Q: What chemical problem does this site pose for a binder?

A: The target, a LysR substrate-binding domain-containing protein from Nocardia, offers hydrophobic side chains alongside strands with backbone groups available for pairing. A binder has to cover the former and hydrogen bond to the latter, amid scattered charges. All the complexes here are computer models, so structures and binding outcomes alike are predicted, not measured.

Q: The target sequence is: MRAHAPGVTIRFLPDAGKGAADLRDGRADLAVGVLEPADPEIVVHRVFGDRLVGVVAPGHPLDADRVTVAAYAGAAHLAVTRQGRPRGPIDDRLALHGRTRRVVATVPDLPSALLAVRGGELVCPAPAHLAADAVAALGLATFEIPLPLPEIPVGLTWHSRNTADAAHRWLRELVETLLAPPGPGRRRR

The starting minibinder, 65 residues long, is: MSEEEKRKEPLEFVRALKKHFRENAGSIEPFARIKMEGPGEDLPLFDPREFARMSDEELDAEIRS

Here is the predicted structure of the unmutated complex.
């Protein structure tokens, strides 16, 4: 996908790529999303911490105020990943309780996962802030995952060679503003 | 480029970014990798804060006008 503004044209890269290698080699100029440990030459700029919530169709057994670990683990799970088997903090926390979850399918993106969840039988995790609009638009329900999960650091990464570039600064300031959650007085009711 | 096109171009740019992030969020991996293309232009670039806090409905309405 391409986007154009005065003095700036950007392209979103279609493949998952190799993370820091894409930034090092100049195949990408900016990466946006969940932050990972990075090489020394990669600038990491945290914008906010998100949290994982569970997403189901309305009326699913997990659409409830007090979801147990057993009920959560026993459901049919859908994972979002572009690169392989789903592994993450949920599976790590379940393992501490001697449990696993049943992952019945994977999909490459959140919209595909949310459409599948509308079928009524699947649960997927989603970042609460990043996914809020999509969850609401599809009429889906959320629930608190019954596990102590860490915050999801969300932000921007770029190679330090781009730090002083004015067009790059313009882009990353725009992206940061788009990512930031609204302040307490700005949330819709 | 016409004046109307110059007015709408930043709005369309912001709308495209919001759409892409919404469609690709939810992974543990980076959900957007961006390549900048073309030379930097002479100033001024638009102020991103003017448009970045607009709702989808506000953006759509401004683009239609």
């Amino acid at each position: 996908m391409r986007a154009h503004a005065p003095g700036v044209t950007i392209r979103f890269l279609p493949d998952a790529g190799k993370g820091a290698a894409d930034l090092r080699d100049g195949r990408a100029d900016l990466a946006v999303g969940v932050l990972e440990p990075a090489d020394p030459e990669i600038v990491v700029h945290r914008v906010f911490g998100d949290r994982l919530v569970g997403v189901v169709a309305p009326g699913h057994p997990l659409d409830a105020d007090r979801v147990t670990v057993a009920a959560y683990a026993g459901a049919a799970h859908l994972a979002v990943t572009r690169q392989g088997r789903p592994r993450g903090p949920i599976d790590d926390r379940l393992a501490l309780h001697g449990r696993t979850r049943r992952v019945v399918a994977t999909v490459p993106d959140l919209p595909s996962a949310l459409l599948a969840v509308r079928g009524g039988e699947l649960v997927c995790p989603a970042p609460a802030h990043l996914a809020a609009d999509a969850v609401a638009a599809l009429g889906l329900a959320t629930f608190e995952i019954p596990l102590p999960l860490p915050e999801i650091p969300v932000g921007l990464t770029w190679h330090s060679r781009n730090t002083a570039d004015a067009a790059h600064r313009w882009l990353r300031e725009l992206v940061e503003t788009l990512l930031a959650p609204p302040g307490p007085g700005r949330r819709r009711r | 480029m016409s004046e109307e096109e110059k007015r709408k171009e930043p709005l369309e740019f912001v709308r495209a970014l919001k759409k892409h992030f919404r469609e690709n969020a939810g992974s543990i991996e980076p959900f957007a990798r961006i390549k900048m293309e073309g030379p930097g232009e002479d100033l001024p670039l638009f102020d991103p804060r003017e448009f970045a806090r607009m709702s989808d409905e506000e953006l759509d309405a401004e683009i239609r006008s």

Binder Glu23 has no steady contact, and Phe46 rests on target Trp170. Will the target be bound less tightly after Glu23Leu/Phe46Tyr?

A: Yes, less tightly, by prediction. The complex cannot be modelled with confidence, so there are no contacts to interpret, and neither mutation can be singled out. The starting design remains the current lead.

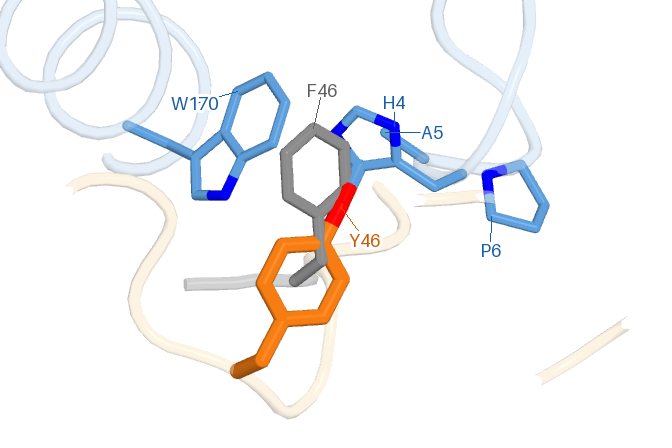
Phe46Tyr near target His4, Ala5, Pro6 and Trp170, with the old side chain gray, the new one orange and target residues blue. Here and below, any dashes link polar atoms that lie close in one sampled model; some don't hold up in repeat predictions, and the text doesn't count them.

Q: Phe13, in the binder's first helix, lies against target Ala3, His4, Ala5, Val8, Ile10, Trp170, Leu171 and Leu174. Is this binder improved by Phe13Thr?

A: It appears not; predicted binding hardly changes. Threonine reaches only Ile10, but binder Pro10 and Leu17 now meet target Trp170 and Val175, respectively, which may compensate. The current lead stays.

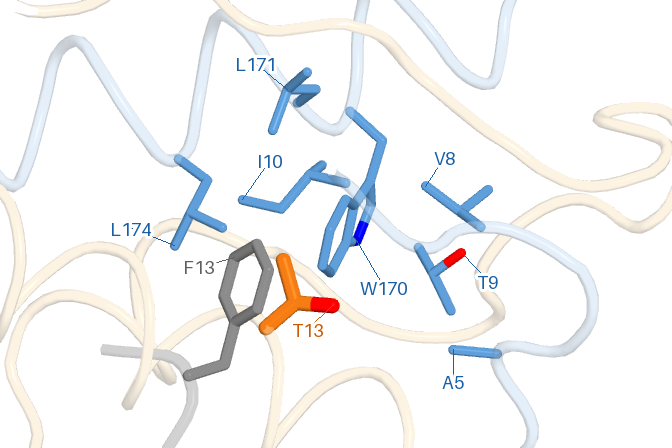
Phe13Thr among target Ala5, Val8, Ile10, Trp170 and Leu174.

Q: Binder loop residue Glu29 grazes target Val34, Glu36 and Arg82. If the Glu29Lys variant were made, would it lose grip on the target?

A: No, its predicted grip stays about the same, and the mutation is not kept. Lysine only brushes Arg82, so charge here probably matters little.

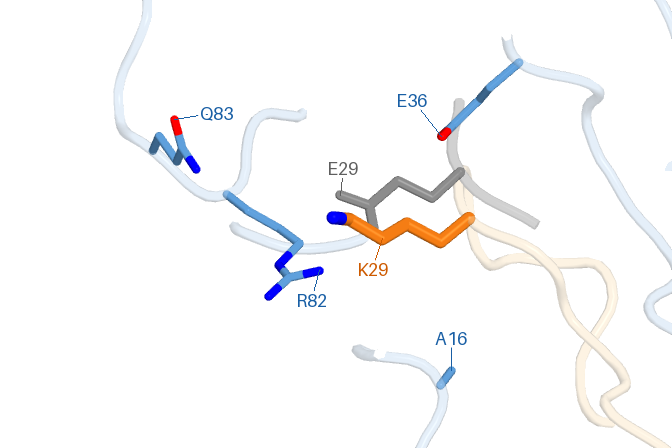
Glu29Lys near target Ala16, Glu36, Arg82 and Gln83.

Q: Binder Phe13 occupies its largely hydrophobic patch, while Lys35, on the binder's strand, hydrogen bonds to the backbones of target Arg11 and Gly26 and forms a salt bridge with Asp29. Is Phe13His/Lys35Asn worth synthesizing for tighter binding?

A: Probably not; predicted binding looks unchanged, so the current lead stands. Histidine touches target Ile10 and Trp170 and bonds to the Val8 backbone. Asparagine keeps the Arg11 pairing, touches Leu13, and hydrogen bonds to Asp29 and the Arg27 backbone. The new bonds may offset the lost packing and salt bridge.

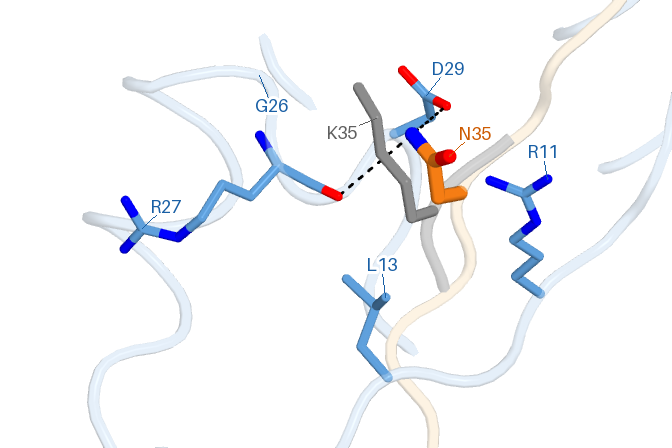
Lys35Asn beside target Arg11, Leu13, Gly26, Arg27 and Asp29.

Q: Glu9, in the binder's first helix, sits against target His4, Ala5 and Pro6. Does Glu9Gln confer improved recognition of the target?

A: Yes, predicted recognition improves, and this design becomes the current lead. Glutamine touches the same residues, so the contacts don't explain the gain. Perhaps a neutral amide is easier than a carboxylate to shield from water here.

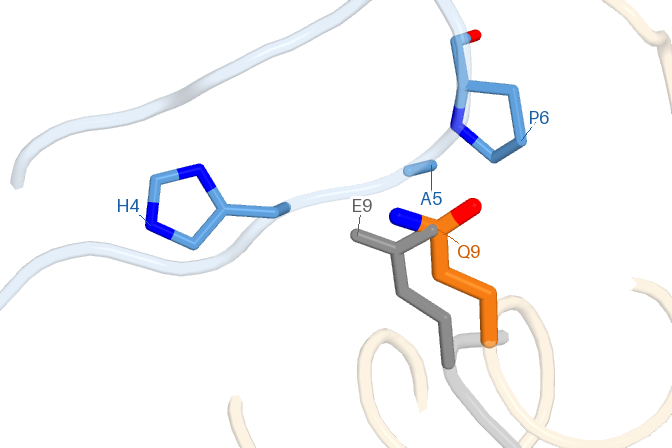
Glu9Gln against target His4, Ala5 and Pro6.

Q: In the current lead, binder Glu29 skims target Val34, Arg82, Gln83 and Arg85. Pick the right word for the Glu29Val variant's binding: stronger or weaker?

A: Weaker, in the prediction, so glutamate stays. Valine settles against target Val34 and binder Arg33 gains a salt bridge with target Asp15, neither of which explains a loss. Since lysine is tolerated, this loop may prefer a flexible, polar side chain.

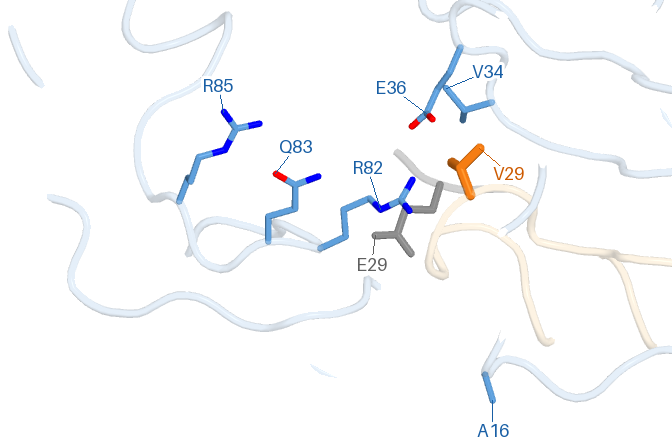
Glu29Val near target Val34, Glu36, Arg82, Gln83 and Arg85.

Q: Binder strand residue Ile34 nestles against target Ile10, Phe12 and Leu30, and its backbone pairs with Asp29 and Leu30. Will the target be bound less tightly after Ile34Gly?

A: Yes, the model has it bound less tightly, and the mutation is dropped. The backbone bonds survive, but the side-chain packing disappears. Glycine probably leaves a hydrophobic gap and makes the strand floppier.

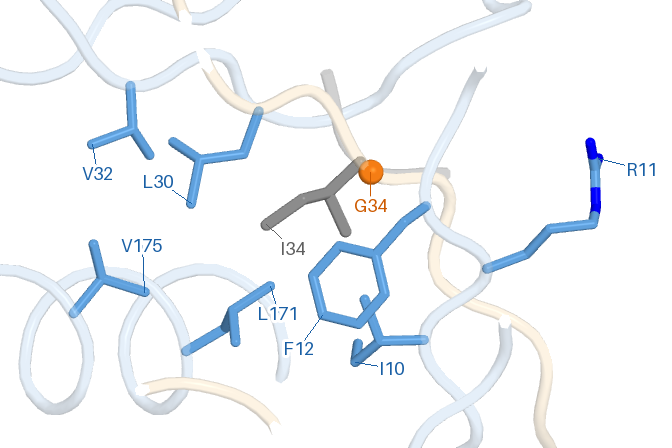
Ile34Gly facing target Ile10, Phe12 and Leu30.

Q: Binder Phe13 still contacts target Ala3, His4, Ala5, Ile10, Trp170, Leu171 and Leu174. Is this binder improved by Phe13Tyr?

A: It appears not; predicted binding worsens, so phenylalanine stays. Tyrosine retains Ile10 and Trp170 and bonds to the Val8 and Thr9 backbones, but loses both leucines. Given the results with threonine and histidine, the trouble may be its extra length more than its polarity.

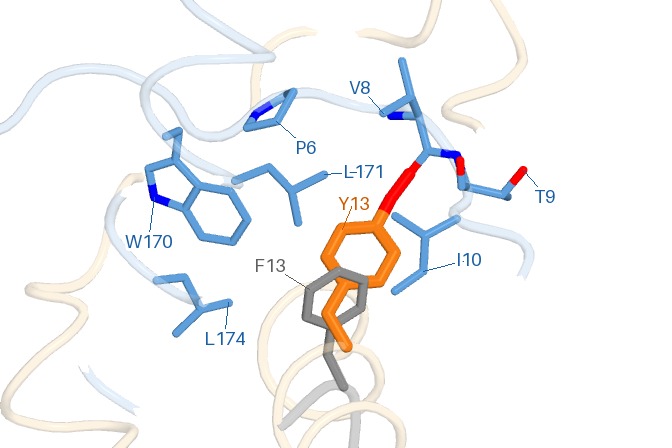
Phe13Tyr among target Val8, Thr9, Ile10, Trp170, Leu171 and Leu174.

Q: Binder Phe31 pairs with the backbone of target Val32 and covers Val32, Gly33, Leu130 and Leu179. Binder Glu37 pairs with target Thr9 and forms salt bridges with Arg2 and Arg11. Would a Phe31Leu/Glu37Gln variant lose grip?

A: Yes, its grip is expected to loosen, leaving the current lead in place. Both backbone pairings hold, but leucine reaches only Val32 and glutamine forms neither salt bridge. Either loss could be responsible.

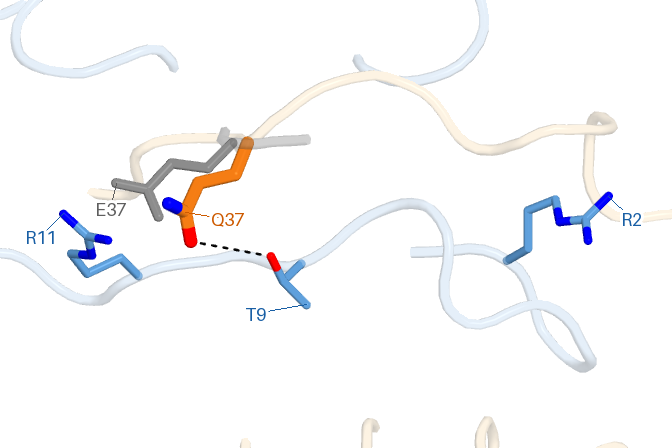
Glu37Gln beside target Arg2, Thr9 and Arg11.

Q: Binder Ser27 just brushes target Val34, and Glu29 lightly touches Val34, Arg82, Gln83 and Arg85. Is Ser27Asp/Glu29Val worth making if I want tighter binding?

A: No, it is predicted to bind worse and is set aside. Aspartate forms a salt bridge with target Arg82, while valine only grazes Asp15. Glu29Val is unfavorable alone, so it may account for the loss; the new bridge does not rescue it.

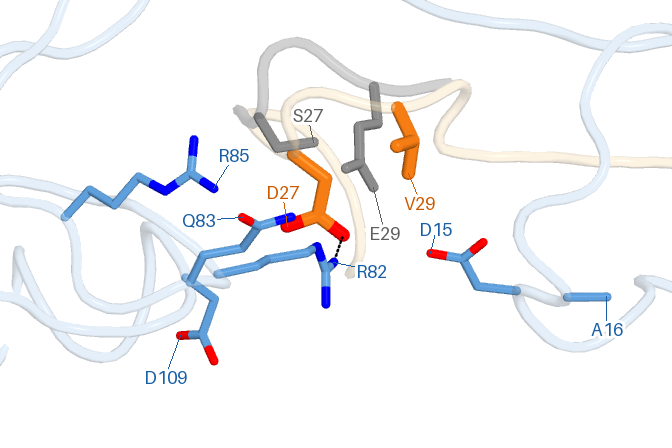
Ser27Asp/Glu29Val near target Asp15, Arg82, Gln83 and Arg85.

Q: Back to binder Ile34, against target Ile10, Phe12 and Leu30. Does Ile34Phe improve recognition?

A: No, modelled recognition worsens, and isoleucine stays. The ring keeps those contacts and adds target Val32, Leu171 and Val175, yet binder Leu17 loses target Ile10 and binder Ala32 loses its packing against target Val32. The extra bulk may crowd its neighbors.

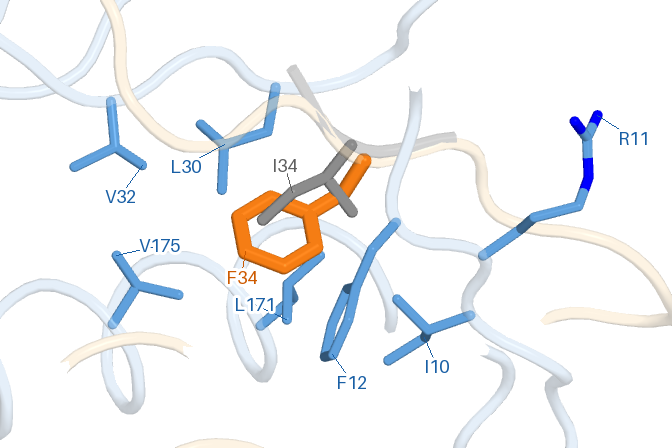
Ile34Phe among target Ile10, Phe12, Leu30, Val32, Leu171 and Val175.

Q: Binder Ala32 touches target Phe12 and Val32 and pairs with the Val32 backbone. Is binding stronger or weaker with Ala32Ile?

A: Weaker, as computed, so alanine stays. Isoleucine has the same partners, which leaves the cause unclear. The space may suit only a small side chain.

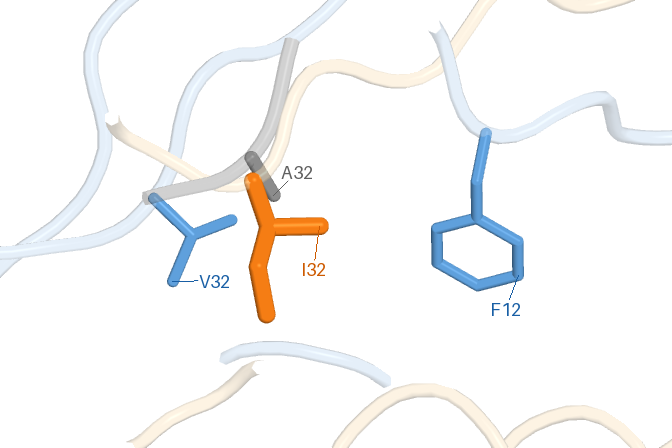
Ala32Ile against target Phe12 and Val32.

Q: Binder Ile34 contacts target Ile10, Phe12 and Leu30, while Glu37 bridges target Arg2 and Arg11 and pairs with Thr9. Will the target be held less tightly after Ile34Leu/Glu37Asp?

A: Yes, less tightly in the model, and the current lead is unchanged. Leucine keeps isoleucine's partners; aspartate keeps Thr9 and Arg11 but loses Arg2. Isoleucine's branching close to the backbone may suit the strand better, though this design cannot separate the mutations.

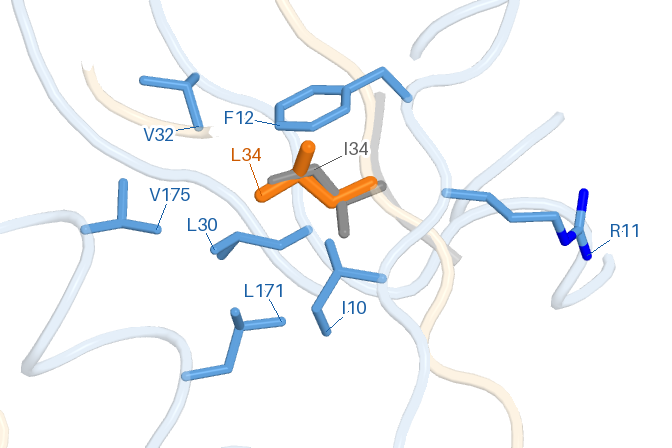
Ile34Leu facing target Ile10, Phe12 and Leu30.

Q: Pro10, in the binder's first helix, has no steady contact in the current lead, while Glu37 engages target Arg2, Thr9 and Arg11. Is this binder improved by Pro10Ile/Glu37Asp?

A: It appears so, by a large predicted margin, and this design becomes the current lead. Isoleucine lies against target Pro6 and Trp170, and binder Lys6 and Val14 gain contact with target Pro6 and Leu174, respectively. Aspartate again holds Thr9 and Arg11 without Arg2. New hydrophobic packing, perhaps with a more regular helix, could explain the gain, but neither mutation is tested alone.

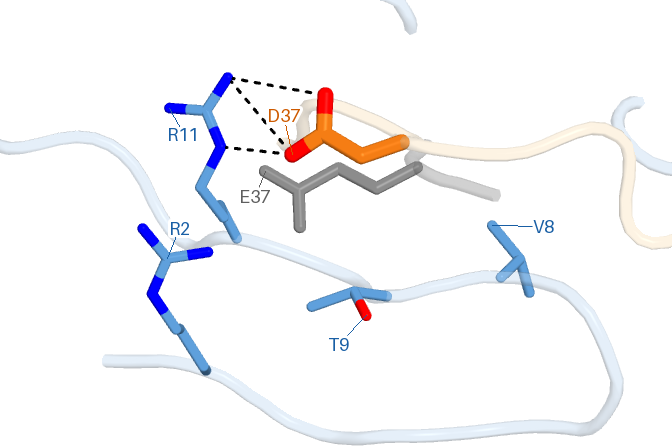
Glu37Asp near target Arg2, Val8, Thr9 and Arg11.

Q: In this design, binder loop residue Leu43 touches target Pro6 and Trp170, and its backbone hydrogen bonds to Trp170. Would Leu43Val cost it grip?

A: Yes, its predicted grip loosens, so leucine stays. Valine touches Ala166, Ala167 and Trp170, but loses Pro6 and the hydrogen bond. It may be too short to span Pro6 and Trp170.

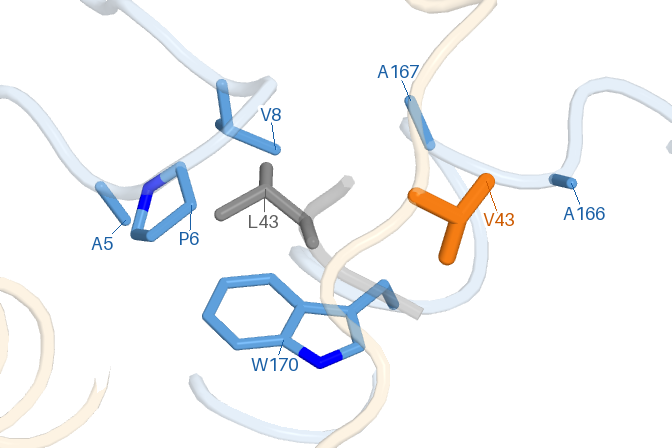
Leu43Val near target Pro6, Ala166, Ala167 and Trp170.

Q: Which design comes out best overall?

A: Glu9Gln/Pro10Ile/Glu37Asp, which has a confidently modelled interface and is predicted to bind far better than the starting design.

Its sequence is: MSEEEKRKQILEFVRALKKHFRENAGSIEPFARIKMDGPGEDLPLFDPREFARMSDEELDAEIRS

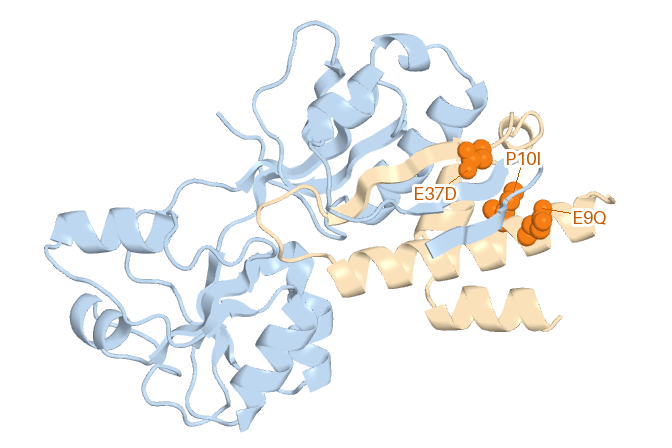
The final complex, with the target pale blue, the binder pale orange and the side chains that differ from the start as orange spheres.

Q: What does this target want from a binder?

A: The predictions favor a binder strand, positions 31 to 37, paired with the target backbone at Thr9, Arg11, Leu13, Asp29, Leu30 and Val32. Along it they favor small alanine at 32 and isoleucine at 34. The best design also has phenylalanine at 31 and an acid at 37 facing target Arg11, though these are only varied alongside other mutations.

Around target Pro6 and Trp170, they favor neutral glutamine at binder position 9, leucine at 43, and isoleucine at 10, the last in combination with Asp37. Binder Leu17, Phe21, Met36, Pro48 and Ala52 add hydrophobic cover, but their alternatives are untested. Position 13 tolerates smaller residues, and 29 accepts either charge.

The predictions argue against tyrosine at 13, valine at 29 or 43, isoleucine at 32, and glycine or phenylalanine at 34. In these models, how a side chain fits seems to matter more than how many residues it touches.